# A minibinder against a bacterial DUF6881 domain-containing protein

The binder covered a mixed surface on its target, a bacterial DUF6881 domain-containing protein: a patch of aromatic and aliphatic side chains, bordered by loops rich in glutamate and aspartate and by a short helix.

Target sequence, which may be one domain of the protein: MRYIRVQWNHKFPDEPVEIFSELDDAGWEIRKIEVFPDGSLGSASRMETNGPTVLGDEPVPPLDEIAADQQFKPARISREEFEEIWSRRFTPITTN

Starting minibinder, 94 residues: MVSKEEVVEIVREAKKKHPRYAKMYENEKNFKVLVDFVYEVLTEEEFGEVEEAVDALFEEYREYAKSVGESNSTAALIFIVISYFVVKEILERQ

All structures and changes in binding described here were computed, and none was measured. Each variant was built from, and compared with, the best design so far, called the reference.

## Helices 2, 4 and 5 at the edges of the site

The first substitution was A75S, in binder helix 5, where the alanine had no consistent contact with the target. Predicted binding was about the same. The serine only grazed target D57, probably too little contact to matter, and the starting design remained the reference.

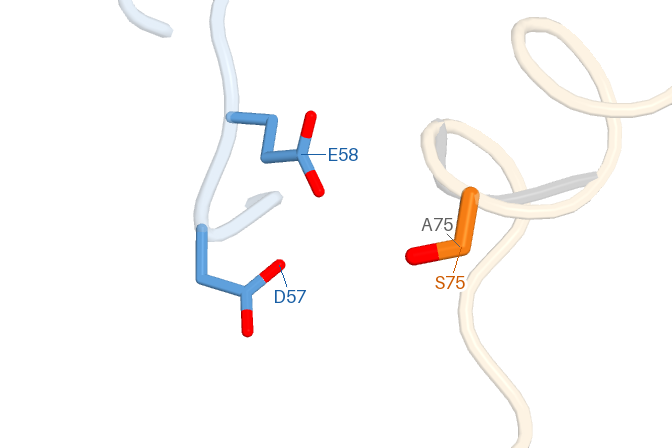
Binder A75S near target D57 and E58, with the old side chain gray, the new one orange and target residues blue. Each close-up shows one of several predicted models, with close polar atoms joined by dashes; the description keeps to bonds found in a majority of the models.

R62E reversed the charge of a helix 4 arginine that lay against target F12 and formed salt bridges with target D14 and E15. The variant was predicted to bind about as tightly as the reference and was not kept. The glutamate rested on F12 and E15, despite sharing the latter's charge. New contacts elsewhere, including a backbone hydrogen bond from binder K23 to target E58, may have offset the lost salt bridges.

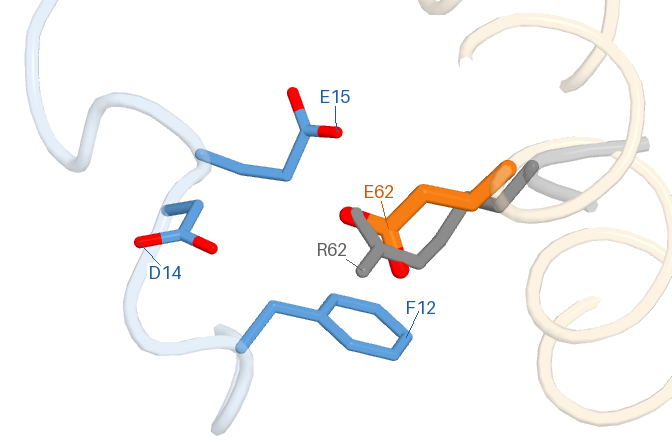
Binder R62E beside target F12, D14 and E15.

M24N and N72W together replaced a helix 2 methionine touching target E58 and a loop asparagine touching target V54. This variant was predicted to bind far more weakly. It could not be placed reliably on the target, so no contacts explained the loss, and neither substitution could be singled out.

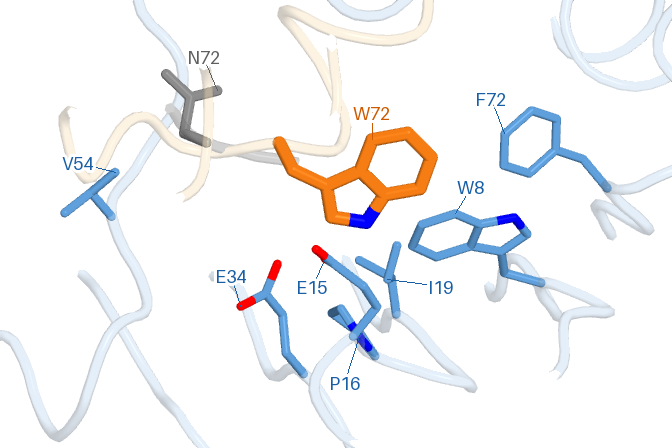
Binder N72W among target residues including W8, P16, I19 and V54.

Y84F removed the hydroxyl from a helix 5 tyrosine that lay against target A68 and D69 and hydrogen-bonded to the A68 backbone. Predicted binding hardly moved, and the tyrosine stayed. Phenylalanine preserved the ring's contacts, suggesting that the hydrogen bond added little.

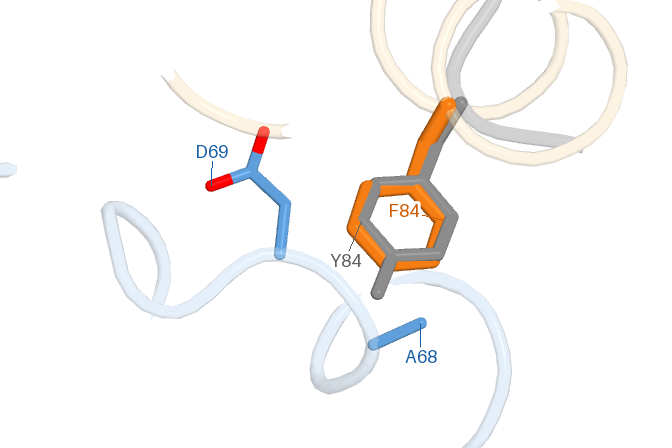
Binder Y84F beside target A68 and D69.

## The target loop around E15

S71Y replaced a serine in the binder loop before helix 5 that only brushed target V54. The variant was predicted to bind more tightly and became the reference. The tyrosine lay against target E15 and hydrogen-bonded to it, while binder K66 gained a salt bridge to the same glutamate. The larger side chain probably reached surface that serine could not.

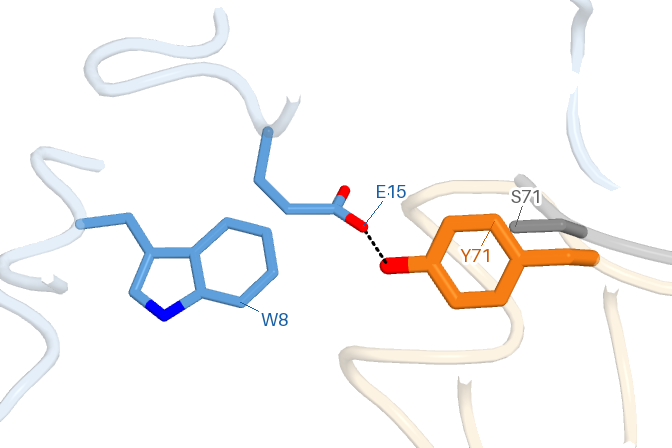
Binder S71Y with target W8 and E15.

F58Y added a hydroxyl to the helix 4 phenylalanine resting on target W8 and F12. There was no clear change in predicted binding, and the reference stood. The tyrosine kept the aromatic contacts and added packing and a hydrogen bond with target E15. Contacts lost by binder Y21 and M24 may have cancelled that gain.

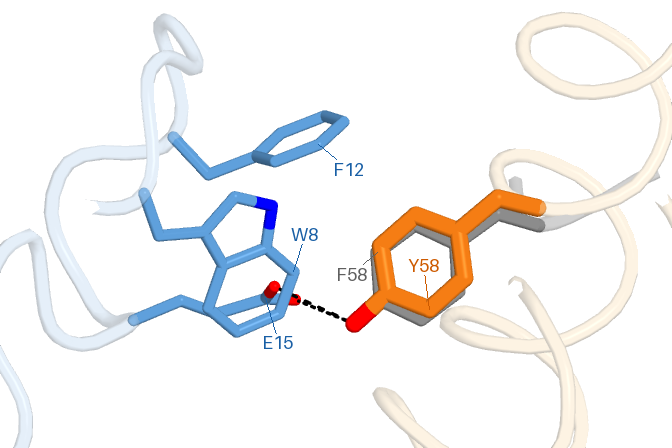
Binder F58Y beside target W8, F12 and E15.

## Helix 2 and the target's proline-rich stretch

H18K and Y21T changed a binder loop histidine and a helix 2 tyrosine. Both had touched and hydrogen-bonded to target E65, and the tyrosine also lay on target P61. With this pair the binder was predicted to bind more tightly, and both substitutions joined S71Y in the reference. The threonine kept the P61 contact and the hydrogen bond, the lysine rested against E65, and binder K23 gained contact with target P59. A smaller residue at 21 may have let the helix settle, and lysine suits an acidic neighborhood, but their contributions were not separated.

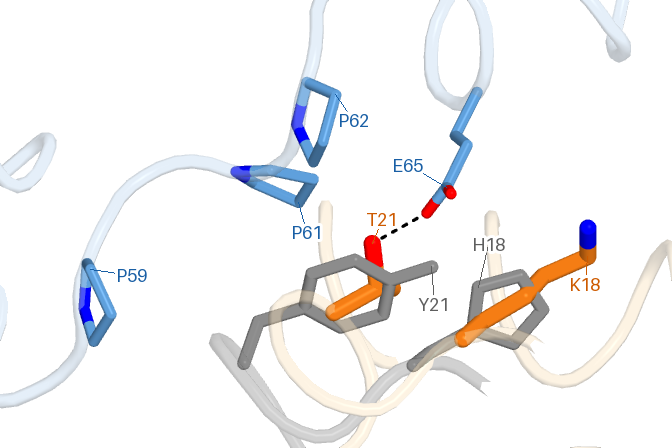
Binder H18K and Y21T with target P59, P61, P62 and E65.

R20A came with R62Q. Binder R20, in helix 2, had touched target P62 and hydrogen-bonded to the target V60 backbone, close to the like charge of target R2; binder R62 had engaged target F12, D14 and E15. The prediction was for much weaker binding. Alanine kept only the P62 contact, glutamine only hydrogen-bonded to E15, and binder K66 lost its salt bridge to D14. The earlier tolerance of R62E pointed toward R20A as the costlier change, though that involved a different residue and reference.

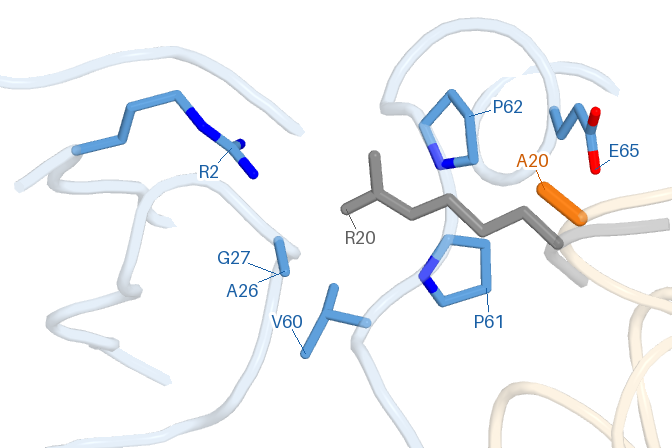
Binder R20A among target residues including R2, V60 and P62.

K23V replaced a helix 2 lysine that formed a salt bridge with target E58 and lay along target P59. The variant was predicted to bind far more weakly. Valine found no lasting contact, and the binder shifted on the target. The long, positive side chain had probably helped hold this edge in register.

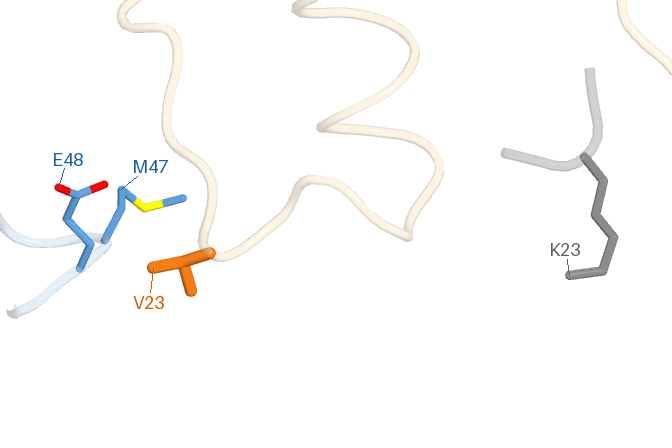
Binder K23V, with the old binder laid onto the new pose and target M47 and E48 drawn.

## Helix 5 and the binder's loops

Y71R exchanged the loop tyrosine that touched and hydrogen-bonded to target E15. Predicted binding fell sharply. Despite its complementary charge, arginine made no stable target contact, and binder T21, K23 and M24 lost packing as well. The position seemed to depend on the fit of the ring more than on charge.

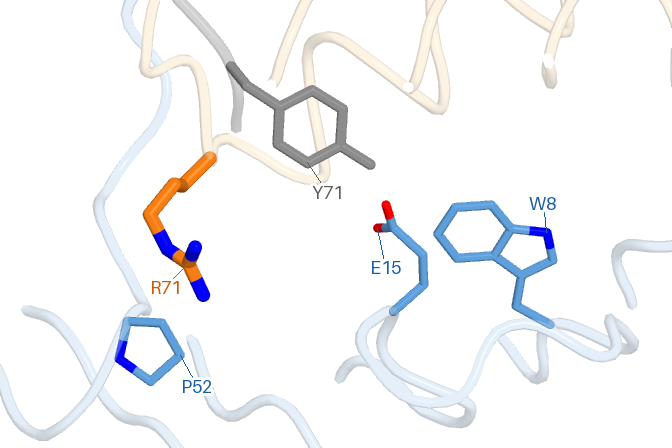
Binder Y71R with target W8, E15 and P52.

L77E put a carboxylate in place of the helix 5 leucine that sat against target P61, I66 and F72. The resulting binder was predicted to bind much more weakly. Glutamate retained only the F72 contact, and binder K18, R20 and K23 also lost contacts. Drawing a charge out of water into this nonpolar patch was the likely cost.

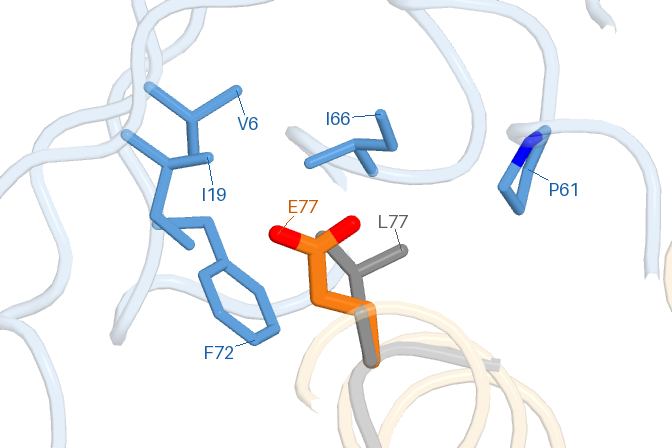
Binder L77E among target V6, I19, P61, I66 and F72.

Y71N and I80V shortened both the tyrosine on target E15 and a helix 5 isoleucine on target W8 and F72. Far weaker binding was predicted. No trustworthy arrangement of the complex emerged, leaving no contacts to interpret. Loss of the tyrosine would fit the Y71R result, but this variant did not isolate it.

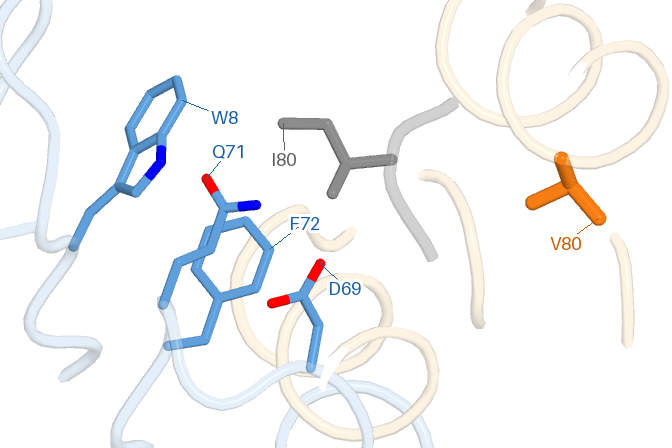
Binder I80V, with the variant laid onto the earlier design's pose, near target W8, D69, Q71 and F72.

K18P replaced the binder loop lysine that rested on target E65. This variant was predicted to bind far more weakly than the reference. Proline made no persistent contact, binder T21 lost its hydrogen bond to E65, and binder R20 left target P62. Proline's constrained backbone may have distorted the approach to helix 2.

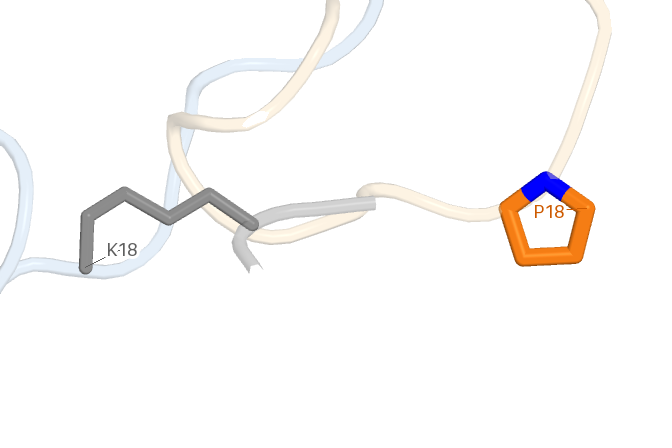
Binder K18P, with the old binder laid onto the new pose and no target residue near enough to draw.

## The target's strands and neighboring aromatics

S73D was combined with I80V, both in helix 5. The serine had hydrogen-bonded to target K32 and E34, and the isoleucine had touched target W8 and F72. Predicted binding was essentially unchanged, and neither was carried forward. Aspartate formed a salt bridge with K32 and touched target P16 and the like-charged E34, while valine kept only F72. Either both substitutions were mild or their effects cancelled.

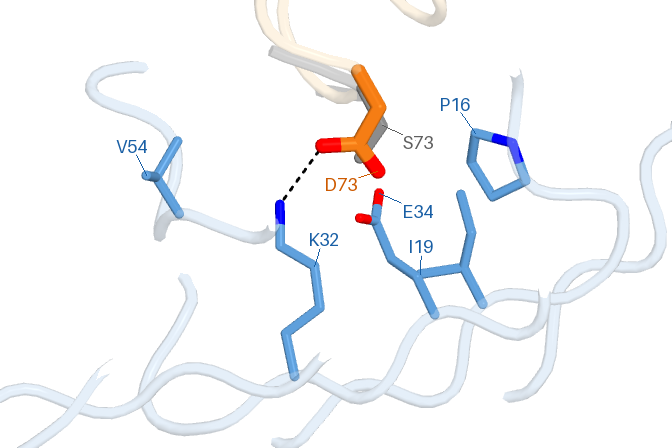
Binder S73D among target P16, I19, K32, E34 and V54.

F58Y was tried again, now alongside binder K18 and T21, with the phenylalanine still on target W8 and F12. This time the variant was predicted to bind more tightly, and it became the reference. As before, the tyrosine added packing and a hydrogen bond with target E15, so its own contacts did not explain the difference. Helix 2 lost no packing on this occasion, which may have let the local gain count.

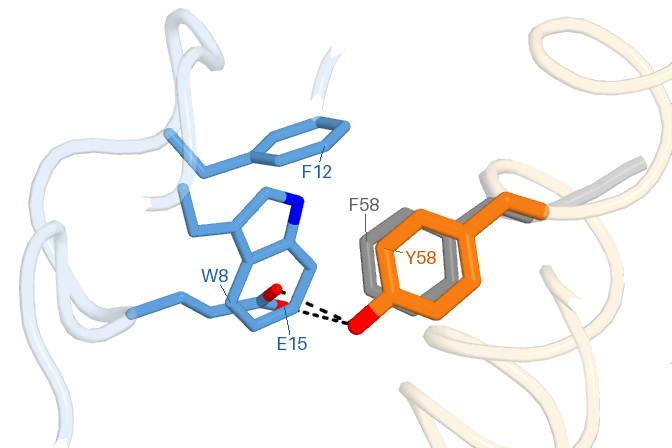
Binder F58Y with target W8, F12 and E15.

I80Q placed a polar side chain where the helix 5 isoleucine met target W8, Q71 and F72. The variant was predicted to bind about equally well, and isoleucine was retained. Glutamine gave up W8 but stayed against F72 and hydrogen-bonded to Q71, apparently an even trade at the border of the nonpolar patch.

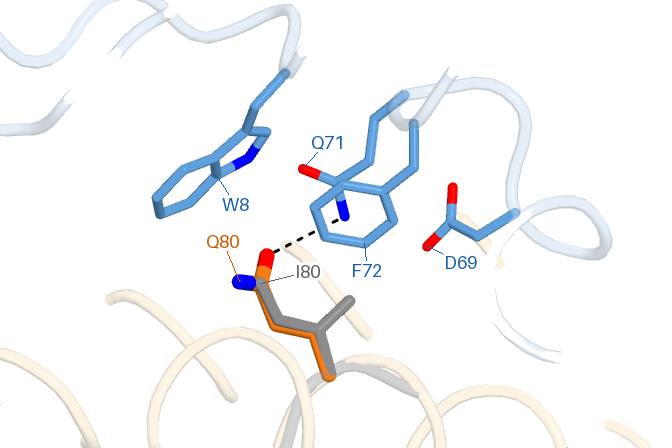
Binder I80Q beside target W8, D69, Q71 and F72.

## Hydrogen-bonding positions on helices 2 and 5

T21L and S73E replaced the threonine that touched target P61 and hydrogen-bonded to target E65, and the serine bonded to target K32 and E34. Together they greatly weakened predicted binding. Leucine kept P61 but could not form the hydrogen bond, and binder K23 lost its salt bridge to target E58. The new glutamate touched target P16 and sat near the negative charges of target E15 and E34, without pairing with K32. Lost polar contacts and repulsion could both have contributed.

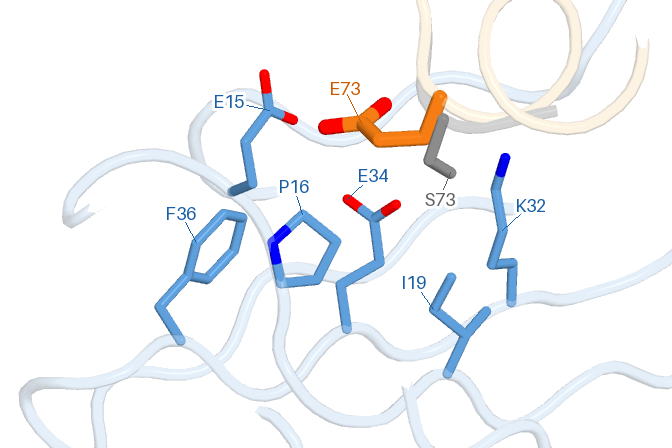
Binder S73E among target residues including E15, P16, K32 and E34.

R20K and T21Y altered neighbors in helix 2. The arginine had lain across target P59 and P62 and hydrogen-bonded to the target V60 backbone, and the threonine had engaged target P61 and E65. The variant was predicted to bind far more weakly. Tyrosine reproduced the threonine's contacts, but lysine only skimmed the prolines and lacked the backbone bond, and binder K23 lost its hold on target W28, E58 and P59. Losing the guanidinium group, restoring the bulky ring, or both may have unseated the helix.

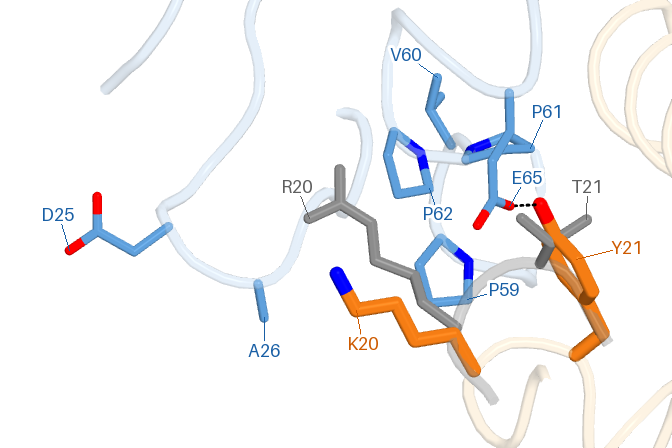
Binder R20K and T21Y with target residues including P59, V60, P61, P62 and E65.

## The interface as a whole

The best design carried H18K, Y21T, F58Y and S71Y. It was predicted to bind far more tightly than the starting design, with a confidently modelled interface.

Its sequence: MVSKEEVVEIVREAKKKKPRTAKMYENEKNFKVLVDFVYEVLTEEEFGEVEEAVDALYEEYREYAKSVGEYNSTAALIFIVISYFVVKEILERQ

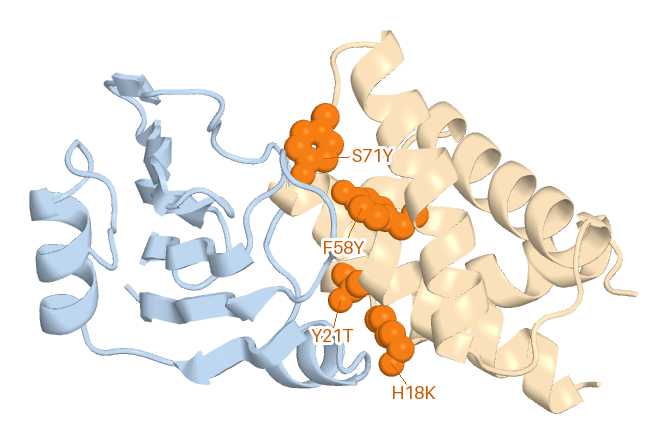
The whole final complex, with the target pale blue, the binder pale orange and side chains that differ from the start as orange spheres.

The predictions favored a nonpolar center, with binder L77 against target P61, I66 and F72, and a well-seated edge on either side. At one edge they favored tyrosines at binder 71 and 58 around target E15, although Y58 helped only once K18 and T21 were present. At the other they favored that K18 and T21 pair beside target E65, arginine at binder 20 reaching the target V60 backbone, and lysine at binder 23 pairing with target E58. A short polar residue at binder 73 suited target K32 and E34. The evidence for positions 20, 21 and 73 came only from paired substitutions.

Binder positions 62, 75, 80 and 84 each tolerated a single substitution with no predicted gain. The changes to avoid were a carboxylate at 77, proline at 18, valine at 23 and loss of the ring at 71, and possibly glutamate at 73. Even on this acidic surface, the predictions favored positive charge only where the side chain could settle against a partner.